User: The target is a lipid/polyisoprenoid-binding YceI-like domain-containing protein from Actinomycetes, and the binder is a 66-residue minibinder.

Target sequence: MSSESASSKTWTFGPADGDLTLHTGVTGRASKMGHRLTLGMTEWQLAVDWSDDVPTGVTLSTELASLQVRKGEGGLTPLSGPEKAVVKSNALKVFDAKKFPRAEFRSTDVTVTDDGFRLAGTLSLHGTEHPVTVEVATAGEAGAQRLTGRAEVRHSDFGLKPFSMAMGSLKVADPVAVECTVTRGRND

Starting design: DEELKILEEEFKKILKSDDPYIRDMAKTFAKEYHKFPNKKKALYYFFYYMANKKSVDELLDFLEKQ

Co-folded model of the target and the binder:
């Protein structure tokens, strides 16, 4: 006997619905002089699949060339506009974005948690696939629902060489915090 | 000033670099170094310009406008 799901739907989100950000750290002997960066992606798509109001799958893709440097915190001097342009150029070289223009995440398992859900999945980046776990928090009020996913992505897991200067005294830290926040109404 | 000492140590190594372009960049910067009141900032931008393959002339022009 064939048993089909009573209701299945897909929610899609993009930059109009929220933010996809990367948060980089600094390591090395002179790390106090470096900037902690917030980078934003301006071209991305997130899809959440549902069956009977239970999340069954999540995919995300982003164009690496859409990276924008939003701010730098700390450092000896404020991060200037020209310095932001150089940071973007260096990041795209680190990604080898001409050869590998997209980063893609696809969940392989979804577990409901007290605060939302947890995704086990695979990130494709720099021609490499590696497991990534995403913690998703959900919050709702007055006709809106917010989903916030957080993950840690390491340069070393993807064969990426972090930007470095002063002979390694100022280097982008291996772990990168990734955050995606989206909002939608409750009418679906 | 711990960060300044670290950068000065690394700079001394650049003066002995096997790469003649990098060594010449460092020698040119060193001749002007005494002119800059903020030594830590001057060295930070030296390494920034070196890492991003910018010229020492661009660096010195930038620092003079500070």
């Amino acid at each position: 006997m064939s048993s089909e799901s009573a209701s299945s739907k897909t929610w899609t989100f993009g930059p109009a619905d929220g933010d996809l950000t990367l948060h980089t750290g600094v390591t090395g002997r002179a790390s106090k002089m470096g900037h902690r960066l917030t980078l934003g992606m301006t071209e991305w798509q997130l899809a959440v699949d549902w069956s009977d109001d239970v999340p069954t799958g999540v995919t995300l893709s982003t164009e690496l060339a859409s990276l924008q440097v939003r701010k730098g915190e700390g450092g000896l001097t404020p991060l200037s506009g020209p310095e932001k342009a150089v940071v973007k150029s260096n990041a795209l070289k680190v990604f080898d974005a001409k050869k590998f223009p997209r980063a893609e995440f696809r969940s392989t398992d979804v577990t409901v948690t007290d605060d939302g859900f947890r995704l086990a999945g695979t990130l494709s980046l720099h021609g490499t696939e590696h497991p990534v776990t995403v913690e998703v928090a959900t919050a709702g009020e007055a006709g809106a629902q917010r989903l916030t996913g957080r993950a840690e992505v390491r340069h070393s897991d993807f064969g990426l060489k972090p930007f470095s200067m002063a002979m390694g005294s100022l280097k982008v830290a291996d772990p990168v915090a990734v955050e995606c926040t989206v909002t939608r109404g409750r009418n679906d | 000033d711990e960060e300044l000492k670290i950068l000065e140590e690394e700079f001394k190594k650049i003066l002995k670099s096997d790469d003649p372009y990098i060594r010449d960049m460092a020698k040119t910067f060193a001749k002007e170094y005494h002119k800059f009141p903020n030594k830590k900032k001057a060295l930070y931008y030296f390494f920034y310009y070196m890492a991003n393959k910018k010229s020492v002339d661009e660096l010195l022009d930038f620092l003079e406008k500070q």

How does the binder sit?

Model: The structures here are modeled, so every effect on binding is a prediction, not a measurement. Binder helix 3 lies against a largely hydrophobic surface that includes target M33, L76, V86, F163, M165 and L170, with hydrogen bonds to target T77, E83 and N90. Helix 1 meets target R29, K32, M33 and M167, and binder E9 and E10 form salt bridges with R29.

User: What does Y44→E do to the binder?

Model: Y44, on helix 3, rests against target M33, M165 and L170. With glutamate there, the design is far less likely to bind, by the model. It finds no reliable placement, probably because a charge replaces a ring among greasy side chains. The start remains the working design.

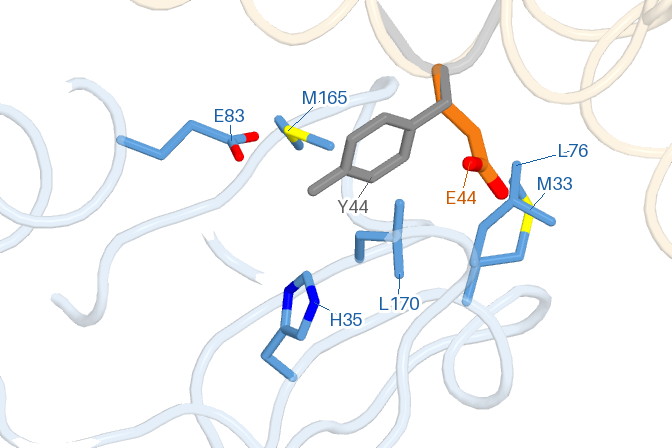
Y44→E overlaid on the earlier pose near target M33, M165 and L170, with the old side chain gray, the new one orange and target residues blue. Only one of the repeated predictions is pictured each time, with dashes for its possible hydrogen bonds; only those that persist from model to model count as bonds in the text.

User: And I6→V?

Model: I6, on helix 1, touches target R29. Predicted affinity is higher with valine, so this becomes the working design. V6 still touches R29, while binder Y48 loses its contact with target E83. Valine is one carbon smaller, but the contacts don't explain the gain.

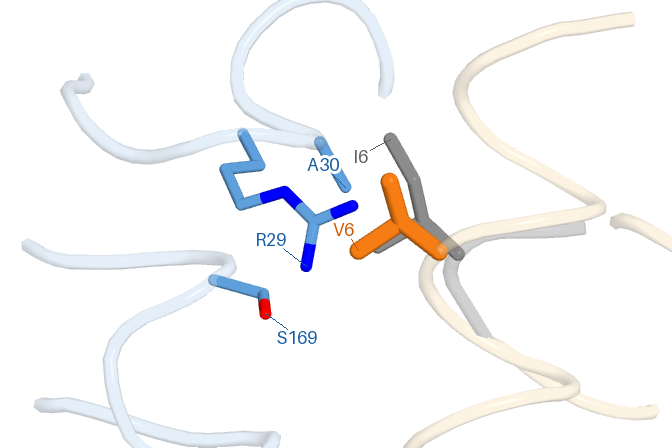
I6→V beside target R29, A30 and S169.

User: What about E3→I, on the same helix?

Model: In the working design, E3 lies against target A30, K32 and M33. The substitution comes out far behind in the prediction. Isoleucine keeps those neighbors, but binder K40 loses target L76 and Y45 loses its nonpolar contact with target E83, while Y48 regains E83. An acid may suit the positive K32 better, although no salt bridge appears between them.

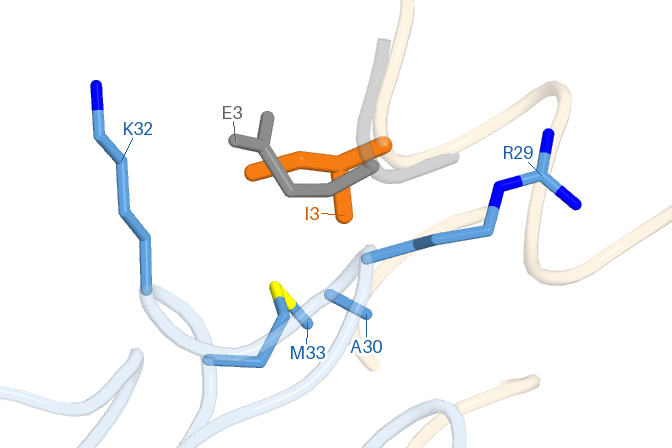
E3→I with target R29, A30, K32 and M33.

User: How does Y44→W fare?

Model: Y44 now touches target L76 as well as M33, M165 and L170. Tryptophan makes binding far less likely in the model, and no convincing complex forms. Taken with the glutamate result, this suggests a hydrophobic site that fits a single ring and has little room for more.

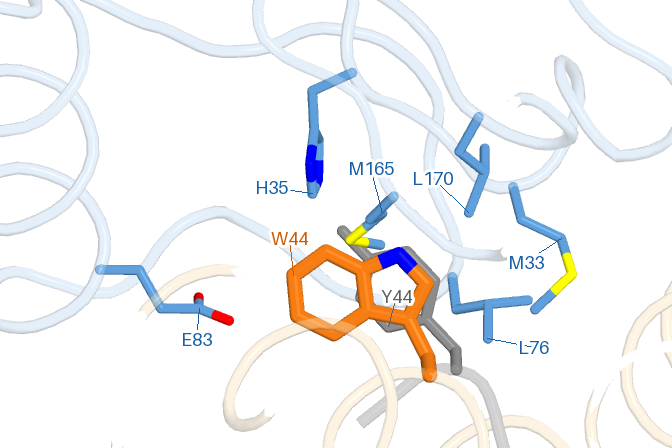
Y44→W among target M33, L76, M165 and L170.

User: What happens with L7→Y?

Model: L7, on helix 1, contacts target M33. Predicted affinity is far lower with tyrosine, and the binder's position becomes uncertain. A long, rigid ring with a polar tip may not fit where leucine tucks against the methionine.

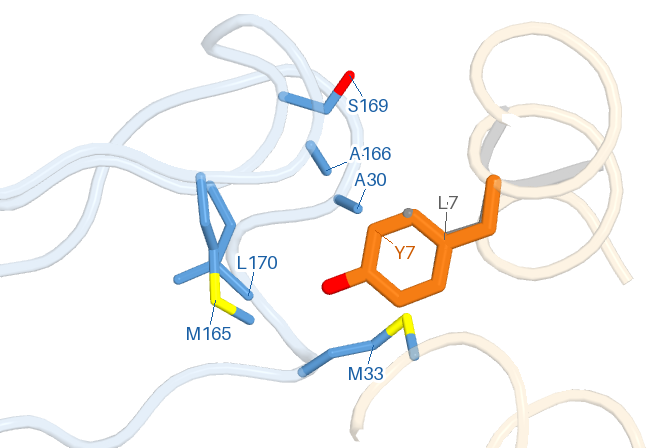
L7→Y near target A30, M33 and L170.

User: And F62→K?

Model: F62 sits on helix 4 and has no consistent contact with the target. The lysine design falls far behind in the prediction, with no dependable binding arrangement. Interface contacts can't account for that. The phenylalanine may support the binder's own fold, which a charged side chain could unsettle.

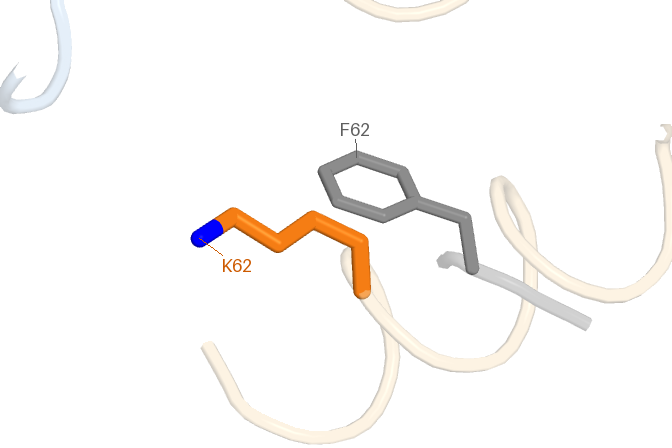
F62→K, with no target residue close enough to be drawn.

User: What does A51→D do?

Model: A51, on helix 3, nestles against target F163 and M165. By the model, aspartate leaves the design far less likely to bind, and it cannot be placed with confidence. The likely cost is pressing a larger, charged group against nonpolar side chains that cannot replace the water it sheds.

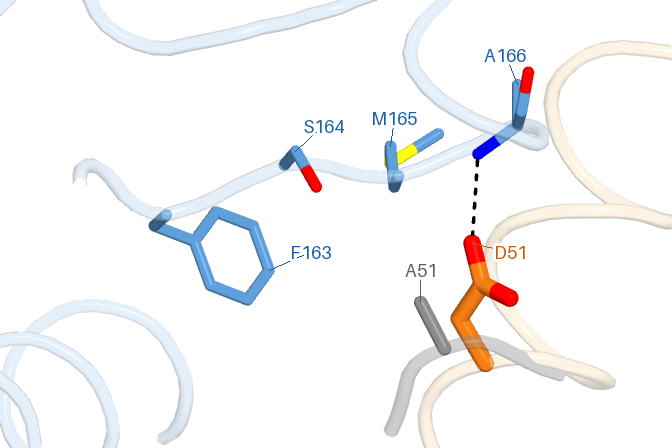
A51→D beside target F163, S164, M165 and A166.

User: How about F47→I?

Model: F47, also on helix 3, covers target A166. Predicted affinity drops sharply, and no well-defined complex emerges. Isoleucine is hydrophobic too, so shape probably matters: a short, branched side chain may not reach this target loop as a flat ring does.

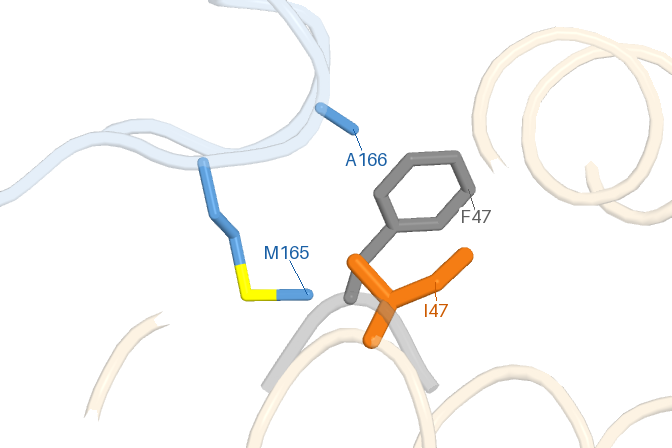
F47→I next to target M165 and A166.

User: And Y48→W?

Model: Y48 lies against target V86 and M165. Tryptophan comes out ahead in the prediction and joins V6 in the working design. W48 keeps both contacts and also reaches target E83 and F163. Its broader ring plausibly fills more of the space between the target helix carrying V86 and the loop carrying F163.

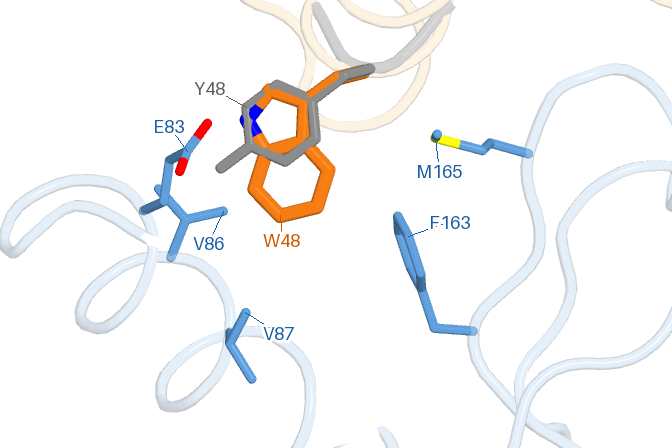
Y48→W among target E83, V86, V87, F163 and M165.

User: What comes of E10→N?

Model: In the working design, E10 touches target M167, without its starting salt bridge. Predicted affinity is about the same, so E10 stays. Asparagine keeps M167 and hydrogen bonds to target S169 and the backbone of A166, while binder K13 and I14 also meet M167. The new bonds may simply replace bonds to water, bringing little net gain.

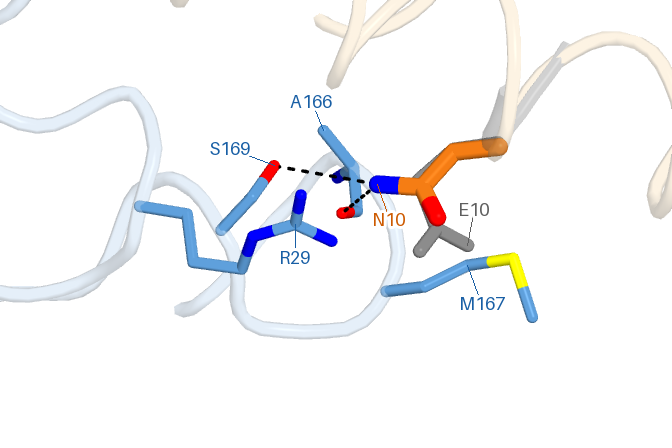
E10→N with target R29, A166, M167 and S169.

User: What about W48→F?

Model: W48 spans target E83, V86, F163 and M165. With phenylalanine, the design is far less likely to bind, by the model. F48 misses F163, and binder Y44 loses target L76 while gaining a hydrogen bond to target E83. Tyrosine here also falls short of F163, which supports the idea that tryptophan's reach is what helps.

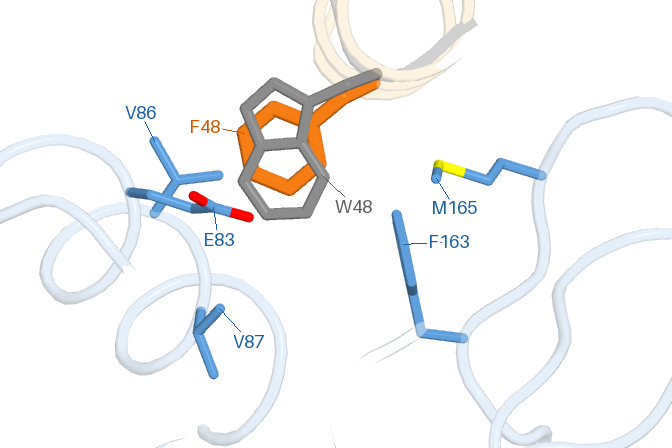
W48→F among target E83, V86, V87, F163 and M165.

User: And K41→L?

Model: K41, on helix 3, leans on target T77. The two designs come out roughly level in the prediction, and K41 is retained. Leucine touches the neighboring target L76 instead, which suggests that a nonpolar contact with this loop can serve without the positive charge.

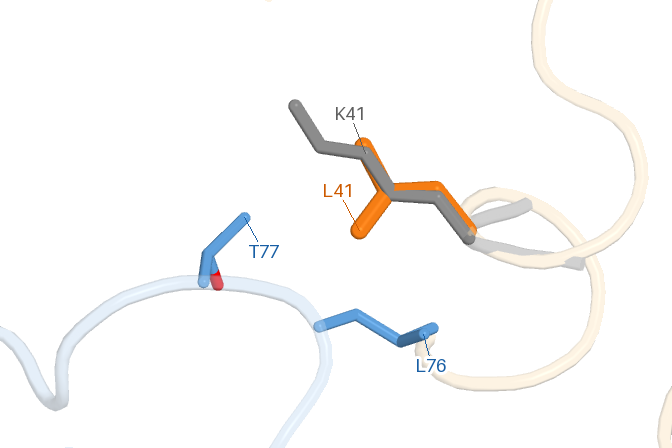
K41→L beside target L76 and T77.

User: How does F47→Y compare?

Model: F47 still rests on target A166. Adding the hydroxyl lowers predicted affinity. Y47 touches target M165 as well as A166, but binder W48 loses target F163. The extra group may nudge the loop or the helix enough to spoil the neighboring tryptophan's fit.

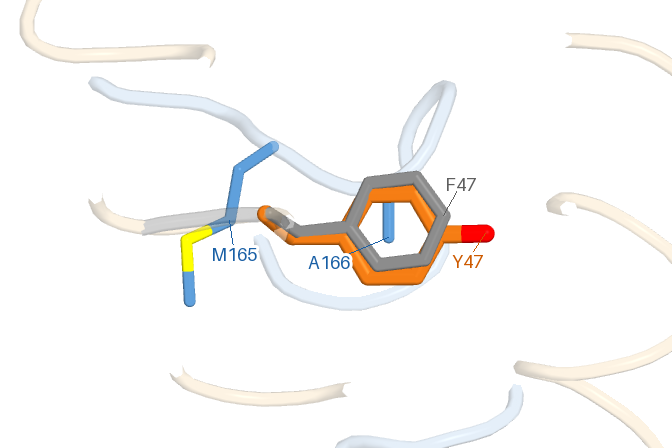
F47→Y next to target M165 and A166.

User: What does K41→S do?

Model: The lysine's contact is with target T77. Serine puts the design far behind in the prediction, with no settled position on the target. Since leucine is tolerated, the loss probably reflects the missing hydrocarbon bulk, or serine's weaker tendency to form a helix, more than the missing charge.

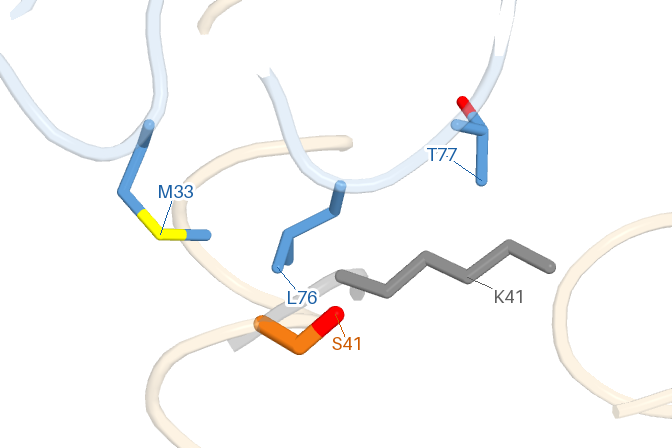
K41→S near target M33, L76 and T77.

User: And F47→K?

Model: This replaces the ring over target A166 with a flexible, charged chain. Binding becomes far less likely in the model, which gives no trustworthy placement. With isoleucine and tyrosine also behind, the position seems to need a flat, wholly nonpolar ring.

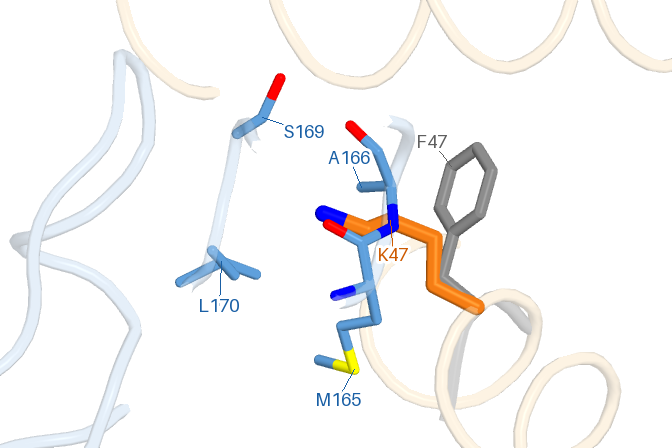
F47→K overlaid on the earlier pose, near target M165, A166, S169 and L170.

User: What happens with Y45→F?

Model: Y45, on helix 3, hydrogen bonds to target T77 and E83 and also lies against E83. Predicted affinity is far lower with phenylalanine, and the complex is no longer well defined. Only the hydroxyl is removed, so its hydrogen bonds are probably an important anchor.

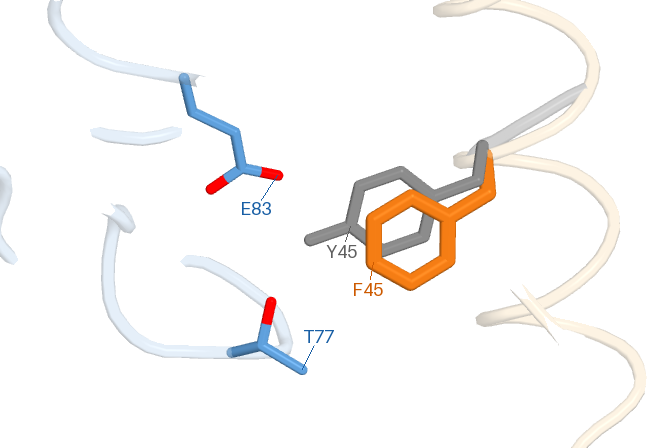
Y45→F overlaid on the earlier pose, beside target T77 and E83.

User: And Y45→W?

Model: Here the tyrosine bonded to target T77 and E83 gives way to a larger ring. This design comes out far behind in the prediction. W45 lies against E83 but forms neither hydrogen bond, and binder W48 loses target F163. Tryptophan's ring NH apparently cannot stand in for the hydroxyl.

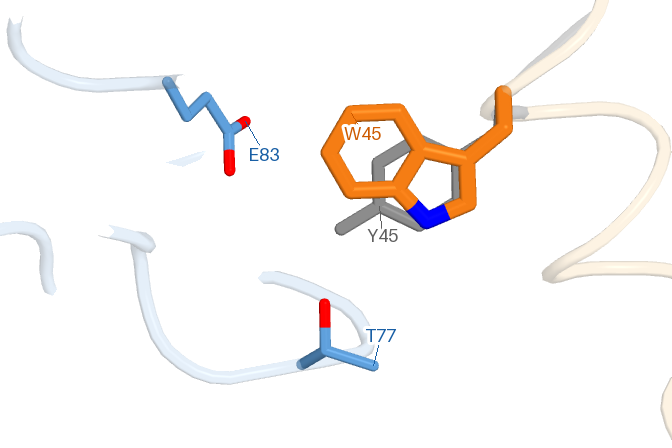
Y45→W beside target T77 and E83.

User: Which design is best overall?

Model: The one carrying I6→V and Y48→W. Its predicted affinity is far higher than the start's, and its interface is modeled with confidence.

Final design: DEELKVLEEEFKKILKSDDPYIRDMAKTFAKEYHKFPNKKKALYYFFWYMANKKSVDELLDFLEKQ

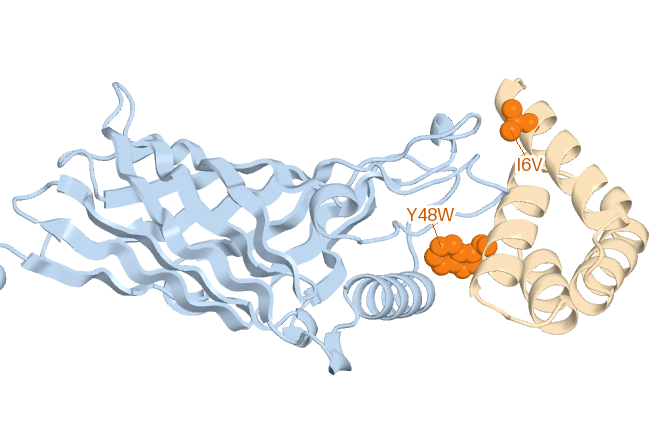
The whole final complex, with the target pale blue, the binder pale orange and the substituted side chains V6 and W48 as orange spheres.

User: So what does this target want from a binder?

Model: The predictions favor aromatic residues on helix 3, each matched to its site. Y44 fits among target M33, L76, M165 and L170, Y45 offers its hydroxyl to target T77 and E83, F47 covers target A166, and W48 reaches from target V86 to F163. Nearby, they favor small, nonpolar A51 against target F163, and a side chain with hydrocarbon bulk, lysine or leucine, at binder position 41.

On helix 1, they favor E3 beside target K32, V6 against target R29 and L7 against target M33, while binder position 10 accepts glutamate or asparagine. Binder E9 and N52 keep polar links to target R29 and N90, though neither is varied.

The predictions argue against new charges at binder positions 44, 47 and 51, bulkier side chains at 7 and 44, a smaller ring at 48, and losing the hydroxyl at 45. They also favor keeping F62, even though it lies away from the target.